Client: What surface does this nanobody cover on its target, a bacterial DUF1824 family protein?

The target sequence is: MSDENRKLTDHERRLVRWMLEHGESEAVDFLPQLDLAEVTAWRCYCGCASINFQIRGKPAAPPGVHPIADFVFGHEETLSGIFVFENDGILSGLEVYGLAGDAPKSLPEPEALRPF

The starting binder is: EVQLQESGGGLVQAGGSLRLSCAASGSISSAFLVGWYRQAPGKQREVVAVILLQDFAKYVDSVKGRFTISRDNAKNTVYLQMNSLKPEDTAVYYCNVQYKDPNRTNEWGKGTLVTVSS

Backbone model:
């Protein structure tokens, strides 16, 4: 089986674009990188929906996580967090995590996101 | 497996202060998230404050400016300083620690009761 990168799905691309447009003031500067982004073969052992990016024409992002757009979604026992992160100027990934329970196994629609 | 034990709860008058402690049986320095949650009688557990990654503290609006989350990695302890307490803060408070590596785990304490009288 190949360990090659894959394209973002339409859902992933739409969600990350929305988040970059509504995140910290610097987040919009990463939109050109989103157009060049692929999803790496990395998978969280938990089976959650978190993904890492490789940007065509740039080196692999160094270790480190600097959130540039962060939100919550869900309610009560499904309350979850989500953020887009970069490191060293390189758009690096999308992390989902549980605030009330397990990390989500699917990504939300942008319309479900709200501030912490 | 890390075990968590909360302490510091009790009965306090409105306007008073309490400091909750959460002692972990293992290291919290590599935790993805440390946090405090609360559950009032008949309600769902809700987030109060978390520290995400190394230093991103987040608070729900109802406690901003009154509560402070912190941690002491040398003592493997998470704290919640609660000032200007209101009757609405009455709940069982739970500590939570989440790890991502090598596997995601989600550890909860048994809770400590905070009662704020008017």
């Amino acid at each position: 089986m190949s360990d090659e990168n894959r394209k973002l799905t339409d859902h992933e691309r739409r969600l990350v674009r929305w988040m970059l447009e509504h995140g910290e003031s610097e987040a919009v500067d990463f939109l050109p990188q989103l157009d060049l982004a692929e999803v790496t073969a990395w998978r969280c052992y938990c089976g959650c929906a978190s993904i890492n990016f490789q940007i065509r024409g740039k080196p692999a992002a160094p270790p480190g996580v600097h959130p540039i757009a962060d939100f919550v979604f869900g309610h009560e026992e499904t309350l979850s967090g989500i953020f887009v992160f970069e490191n060293d100027g390189i758009l690096s990934g999308l992390e989902v995590y549980g605030l009330a329970g397990d990390a989500p196994k699917s990504l939300p629609e942008p319309e479900a996101l709200r501030p912490f | 497996e890390v075990q968590l034990q909360e302490s510091g709860g009790g009965l306090v008058q409105a306007g008073g202060s309490l400091r909750l402690s959460c002692a972990a049986s293992g290291s919290i320095s590599s935790a993805f998230l440390v946090g405090w949650y609360r559950q009032a009688p008949g309600k769902q557990r809700e987030v109060v404050a978390v520290i995400l990654l190394q230093d991103f503290a987040k608070y729900v609006d109802s406690v901003k400016g009154r509560f402070t989350i912190s941690r002491d990695n040398a003592k493997n302890t998470v704290y919640l300083q609660m000032n200007s307490l209101k009757p609405e803060d009455t709940a069982v408070y739970y500590c939570n620690v989440q790890y991502k590596d090598p596997n995601r785990t989600n550890e909860w304490g048994k809770g400590t009761l905070v009662t704020v009288s008017s």

Consultant: It covers strands bearing the target's Asp70, Phe83, Glu95 and Tyr97, and loops bearing Tyr45, Cys46, Leu99 and Phe116. Numbering is sequential along each chain and follows no antibody scheme. Every structure and outcome here is computed, and none is measured. Each mutant is compared with the parent, the best design so far.

Client: What does Pro102 to Trp do in the binder's CDR3? The proline only grazes target Tyr45.

Consultant: Predicted binding is essentially unchanged, so the parent stays. The tryptophan rests against target Tyr45, but binder Arg104 loses target Ala103, which may offset any benefit.

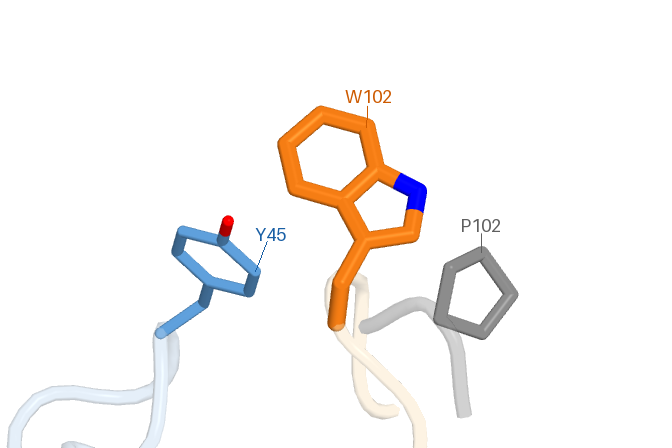
Pro102 to Trp beside target Tyr45, with the old side chain gray, the new one orange and the target blue. Here and below, any dashes link polar atoms that lie close in one sampled model; the discussion ignores those that don't recur across predictions.

Client: And Leu33 to Pro, Phe56 to Leu and Arg104 to Trp together?

Consultant: Leu33 touches target Tyr97 and Phe56 target Pro67, while Arg104 meets target Cys46 and Ala103 and forms a salt bridge with Glu95. Computed binding goes down sharply. The binder shifts, position 56 loses its contact and the salt bridge disappears. Proline may distort CDR1, but no substitution can be singled out.

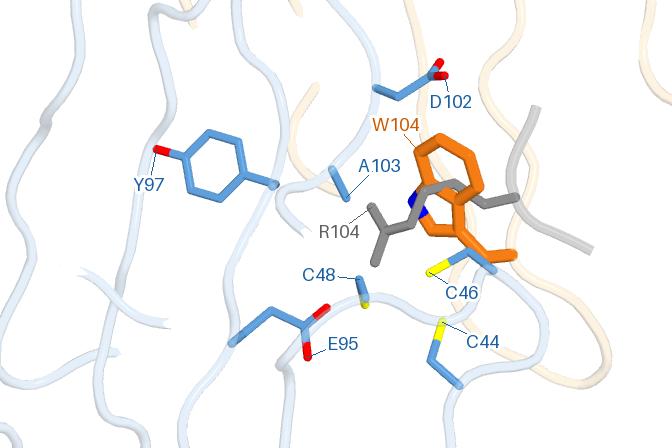
Arg104 to Trp, with target Cys46, Glu95 and Ala103.

Client: What about Tyr59 to Phe, in CDR2? The tyrosine just brushes target Phe116.

Consultant: This mutant scores about level with the parent and is not kept. Phenylalanine makes the same marginal contact, suggesting that the hydroxyl contributes little.

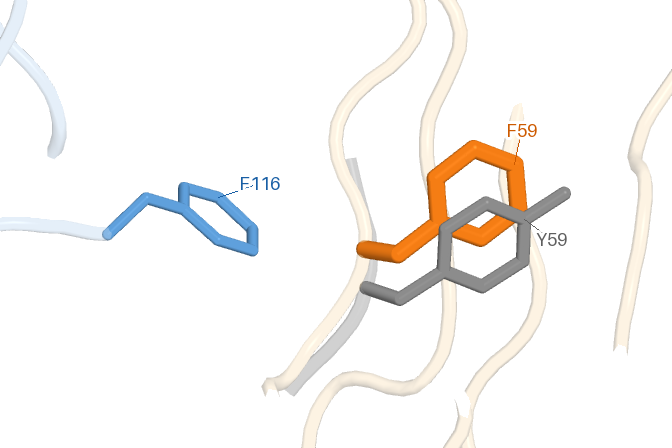
Tyr59 to Phe, with target Phe116.

Client: How do Leu52 to Ile, Asp55 to Thr and Arg104 to Ala fare?

Consultant: Leu52 lies against target Tyr97, Asp55 has no lasting contact, and Arg104 pairs with target Glu95. Predicted affinity is higher, and this mutant becomes the parent. Ile52 reaches both Phe83 and Tyr97 on the target, while Thr55 stays clear. Ala104 gives up the salt bridge, but binder Lys100 gains target Cys44 and a hydrogen bond to the Val96 backbone, and binder Pro102 settles on target Tyr45. Removing arginine may make room for the lysine, although the credit belongs to the set.

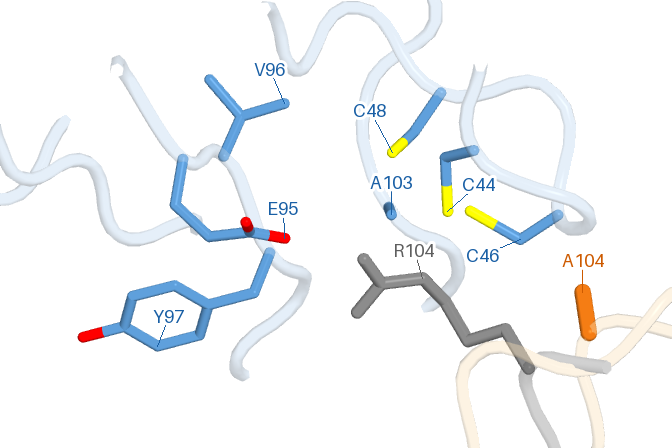
Arg104 to Ala, with target Cys44, Cys46, Glu95 and Val96.

Client: What happens with Thr105 to Leu? That CDR3 threonine has no regular partner on the target.

Consultant: Predicted binding is reduced. Leucine finds no partner either. Binder Lys100 loses target Cys44 while other contacts form, so the interface offers no clear explanation.

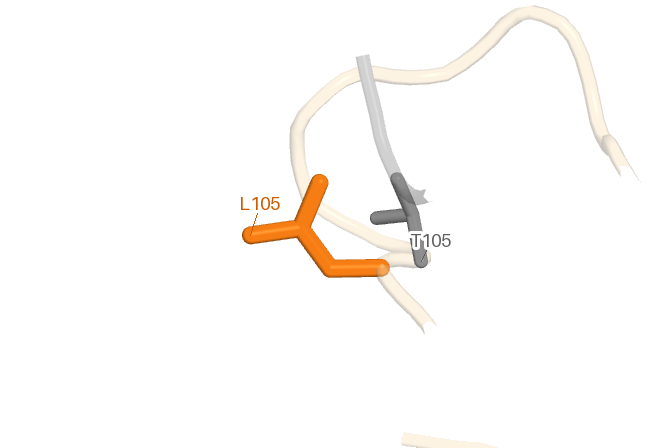
Thr105 to Leu, with no target residue near enough to draw.

Client: And Leu33 to Ile, where CDR1 meets target Tyr97?

Consultant: It is predicted to destabilize the complex greatly. Isoleucine still touches Tyr97, but binder Phe32 loses target Phe83. Branching next to the backbone may disturb how the loop sits.

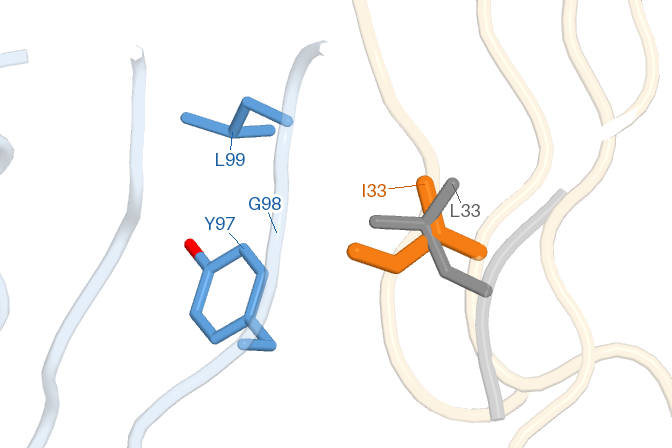
Leu33 to Ile, with target Tyr97, Gly98 and Leu99.

Client: Binder Gln98 hydrogen-bonds to the backbone of target Gly98. What does Gln98 to Asn do?

Consultant: Computed binding holds about steady, and the parent keeps glutamine. The shorter amide makes the same bond, which probably suffices. Contacts elsewhere change just as with Thr105 to Leu, so those changes are unlikely to explain that earlier drop.

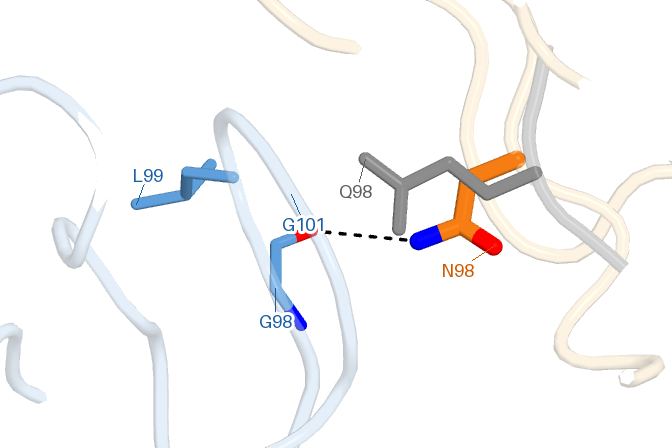
Gln98 to Asn, with target Gly98, Leu99 and Gly101.

Client: What about Lys100 to Phe, in CDR3?

Consultant: The lysine lies along target Cys44 and Cys46, hydrogen-bonds to Ser50 and the Val96 backbone, and forms a salt bridge with Glu95. Predicted affinity is much lower. Phenylalanine only skims target Cys46 and Glu95, and binder Phe32 loses target Phe83. The site appears to need a flexible, positively charged hydrogen-bond donor, which a phenyl ring cannot supply.

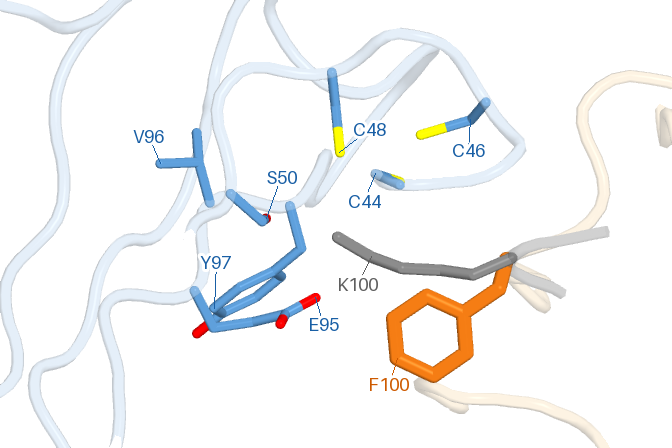
Lys100 to Phe, with target Cys44, Cys46, Ser50, Glu95 and Val96.

Client: How about Phe32 to Met, Ile52 to Phe and Asn106 to His?

Consultant: Phe32 and Ile52 share target Phe83 and Tyr97, Phe32 also touches target Glu95, and Asn106 grazes target Gly101 and Asp102. The mutant scores far below the parent. Met32 retains only Tyr97, Phe52 keeps the same partners, and His106 hydrogen-bonds to Asp102. Binder Gln98 and Lys100 lose their bonds to the target backbone, a plausible cost of the combination.

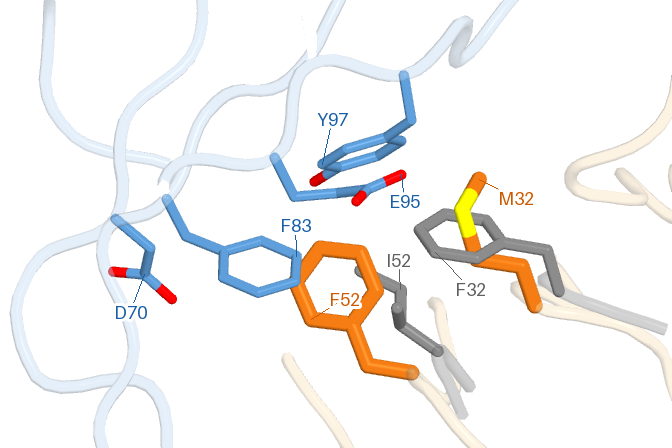
Phe32 to Met and Ile52 to Phe, with target Phe83, Glu95 and Tyr97.

Client: And Phe56 to Met, Lys58 to Ser and Asn106 to Ser?

Consultant: Phe56 covers target Pro67 and Asp70, Lys58 pairs with that aspartate and touches target Phe116, and Asn106 is peripheral. Computed binding goes down steeply. Met56 adds target Phe83 and Ser58 retains Phe116, but Ser106 is out of contact and the salt bridge is gone. Losing that charge pair may outweigh the added packing, though its effect is not isolated.

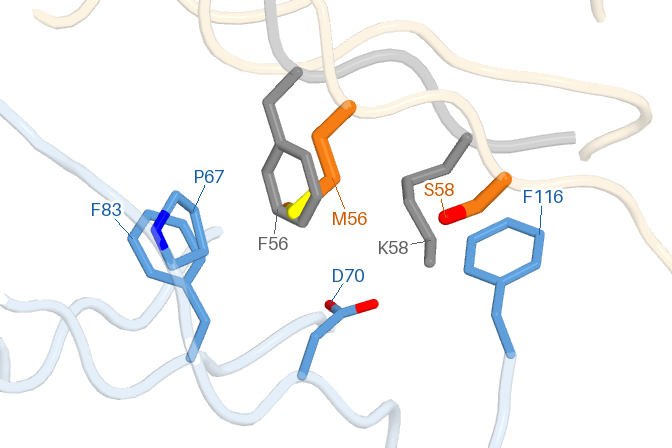
Phe56 to Met and Lys58 to Ser, with target Pro67, Asp70, Phe83 and Phe116.

Client: What comes of Phe32 to Asn, Leu53 to Phe and Asp101 to Thr?

Consultant: Phe32 sits on target Phe83, Glu95 and Tyr97, Leu53 touches target Val65, and Asp101 brushes target Tyr45 and Cys46. Predicted affinity is lower. Asn32 lets go of the target, Phe53 extends to Phe83 and Glu95, and Thr101 remains marginal. The new ring may only partly replace the lost one.

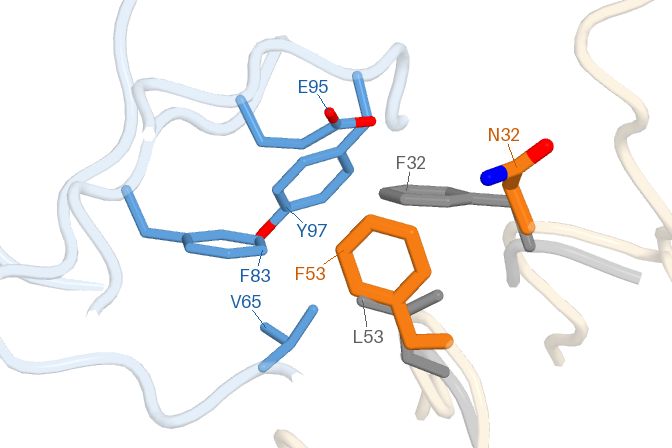
Leu53 to Phe and Phe32 to Asn, with target Val65, Phe83, Glu95 and Tyr97.

Client: And Asp101 to Lys alone, at that light contact with target Tyr45 and Cys46?

Consultant: The substitution is predicted to destabilize the complex. Lysine grazes only Tyr45, and binder Pro102 no longer rests on that ring. Aspartate may help position CDR3 despite hardly touching the target.

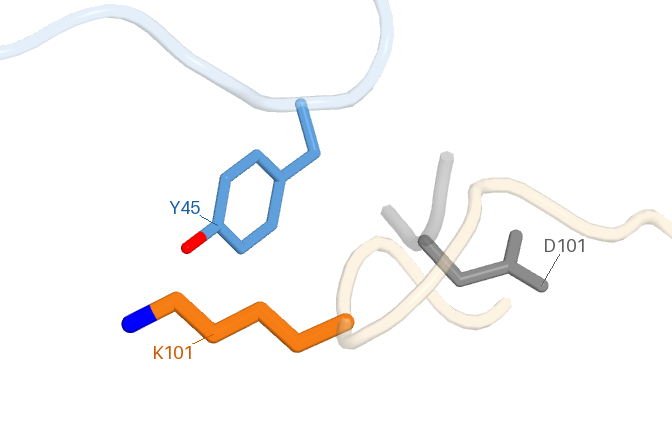
Asp101 to Lys, with target Tyr45.

Client: What does Val50 to Leu do? This CDR2 valine lies against target Phe116.

Consultant: Computed binding goes up, making this the new parent. Leucine keeps Phe116, binder Lys58 gains a hydrogen bond to target Tyr97, and binder Lys100 reaches target Cys48. The larger side chain may seat the binder more snugly, even though its Phe32 and Gln44 lose target Phe83 and Glu76, respectively.

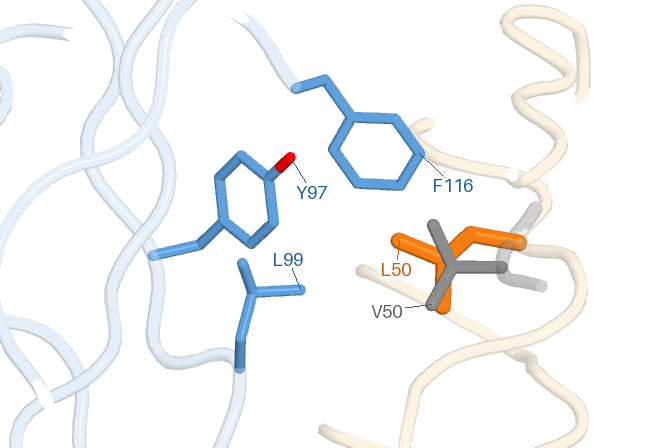
Val50 to Leu, with target Tyr97, Leu99 and Phe116.

Client: How do Phe32 to Tyr, Asp101 to Gly and Thr105 to Leu fare?

Consultant: Phe32 now touches target Glu95 and Tyr97, Asp101 skims target Tyr45 and Cys46, and Thr105 has no partner. Predicted binding is greatly reduced. Tyr32 adds a hydrogen bond to Glu95, but binder Lys100 loses Tyr97. Glycine may loosen CDR3, and Leu105 is unfavorable alone in the previous parent, so the tyrosine need not be responsible.

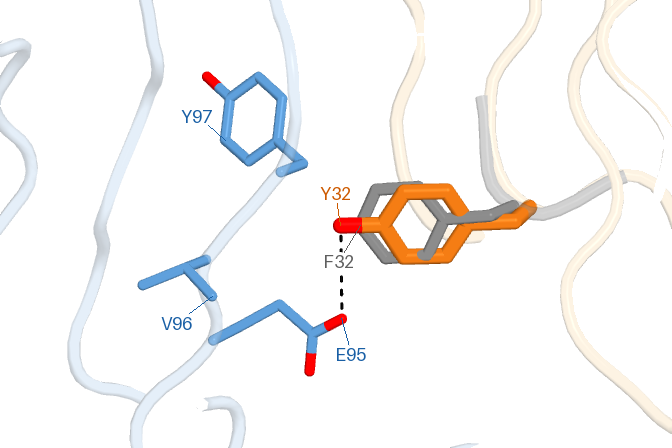
Phe32 to Tyr, with target Glu95, Val96 and Tyr97.

Client: What about Leu53 to Gly, where CDR2 meets target Val65?

Consultant: This mutant scores far below the parent. Glycine loses that contact. Binder Ile52 trades target Tyr97 for Pro67, binder Phe56 leaves target Phe83, and binder Lys58 loses its bond to Tyr97. The leucine probably supports the whole loop's placement.

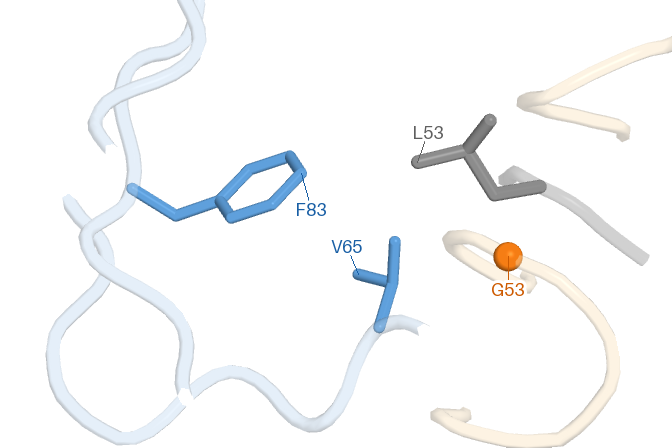
Leu53 to Gly, with target Val65 and Phe83.

Client: And Phe32 to Tyr and Asp101 to Gly with Asn106 to Asp?

Consultant: Phe32 again starts on target Glu95 and Tyr97, with Asp101 near target Tyr45 and Cys46, and Asn106 grazing target Gly101. Predicted affinity is much lower. Tyr32 bonds to Glu95, Asp106 is out of contact, and binder Lys100 loses target Cys48 and Ser50. The recurring Tyr32 and Gly101 pair in the binder is a likely cause, but their effects cannot be separated.

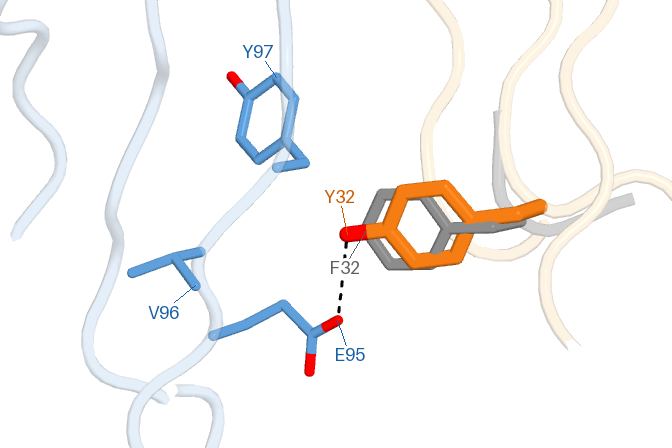
Phe32 to Tyr, beside target Glu95, Val96 and Tyr97.

Client: What does Leu33 to Ile do in the current parent? The leucine still touches target Tyr97.

Consultant: Computed binding again goes down sharply. Isoleucine keeps Tyr97, but this time binder Lys100 loses it. A large drop in both backgrounds suggests that shape matters here beyond hydrophobicity.

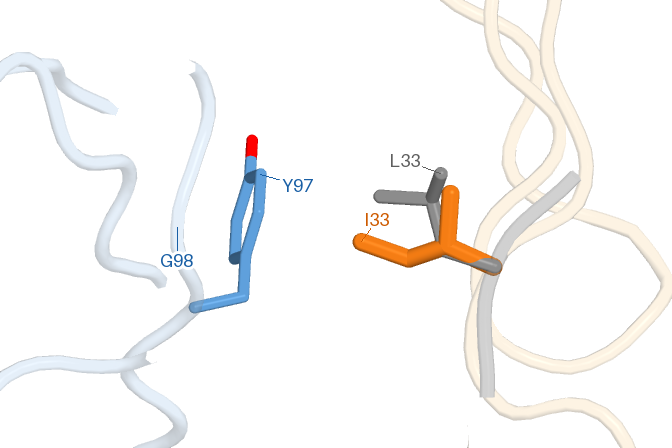
Leu33 to Ile, with target Tyr97 and Gly98.

Client: Which design comes out best overall?

Consultant: The one carrying Val50 to Leu, Leu52 to Ile, Asp55 to Thr and Arg104 to Ala. Its predicted binding is improved over the start, and its interface is modelled with confidence.

Its sequence is: EVQLQESGGGLVQAGGSLRLSCAASGSISSAFLVGWYRQAPGKQREVVALIILQTFAKYVDSVKGRFTISRDNAKNTVYLQMNSLKPEDTAVYYCNVQYKDPNATNEWGKGTLVTVSS

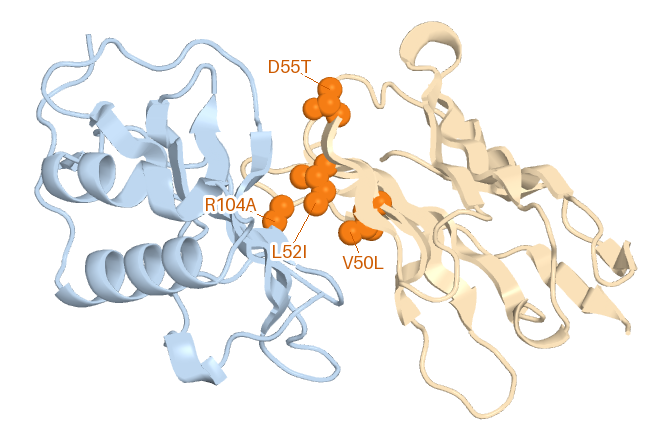
The final complex, with the target pale blue, the binder pale orange and the side chains that differ from the start as orange spheres.

Client: So what does this target want from a binder?

Consultant: The predictions favor closely fitted hydrophobic side chains around target Tyr97 and Phe83, supplied by binder Phe32, Leu33, Ile52 and Phe56, with Leu50 on target Phe116 and Leu53 on target Val65. The leucines have support from single substitutions, the others only from combinations.

They also favor lysines facing the target's acids: binder Lys100 at Glu95 and the neighboring cysteine loop and, less certainly, binder Lys58 at Asp70. Either glutamine or asparagine at binder position 98 can bond to the target backbone, and a small residue is acceptable at 104.

In the binder, they argue against isoleucine at 33, glycine at 53, phenylalanine at 100, lysine at 101 and leucine at 105. Judge any added contact by what happens to its neighbors, since several mutants gain one and still have lower predicted affinity.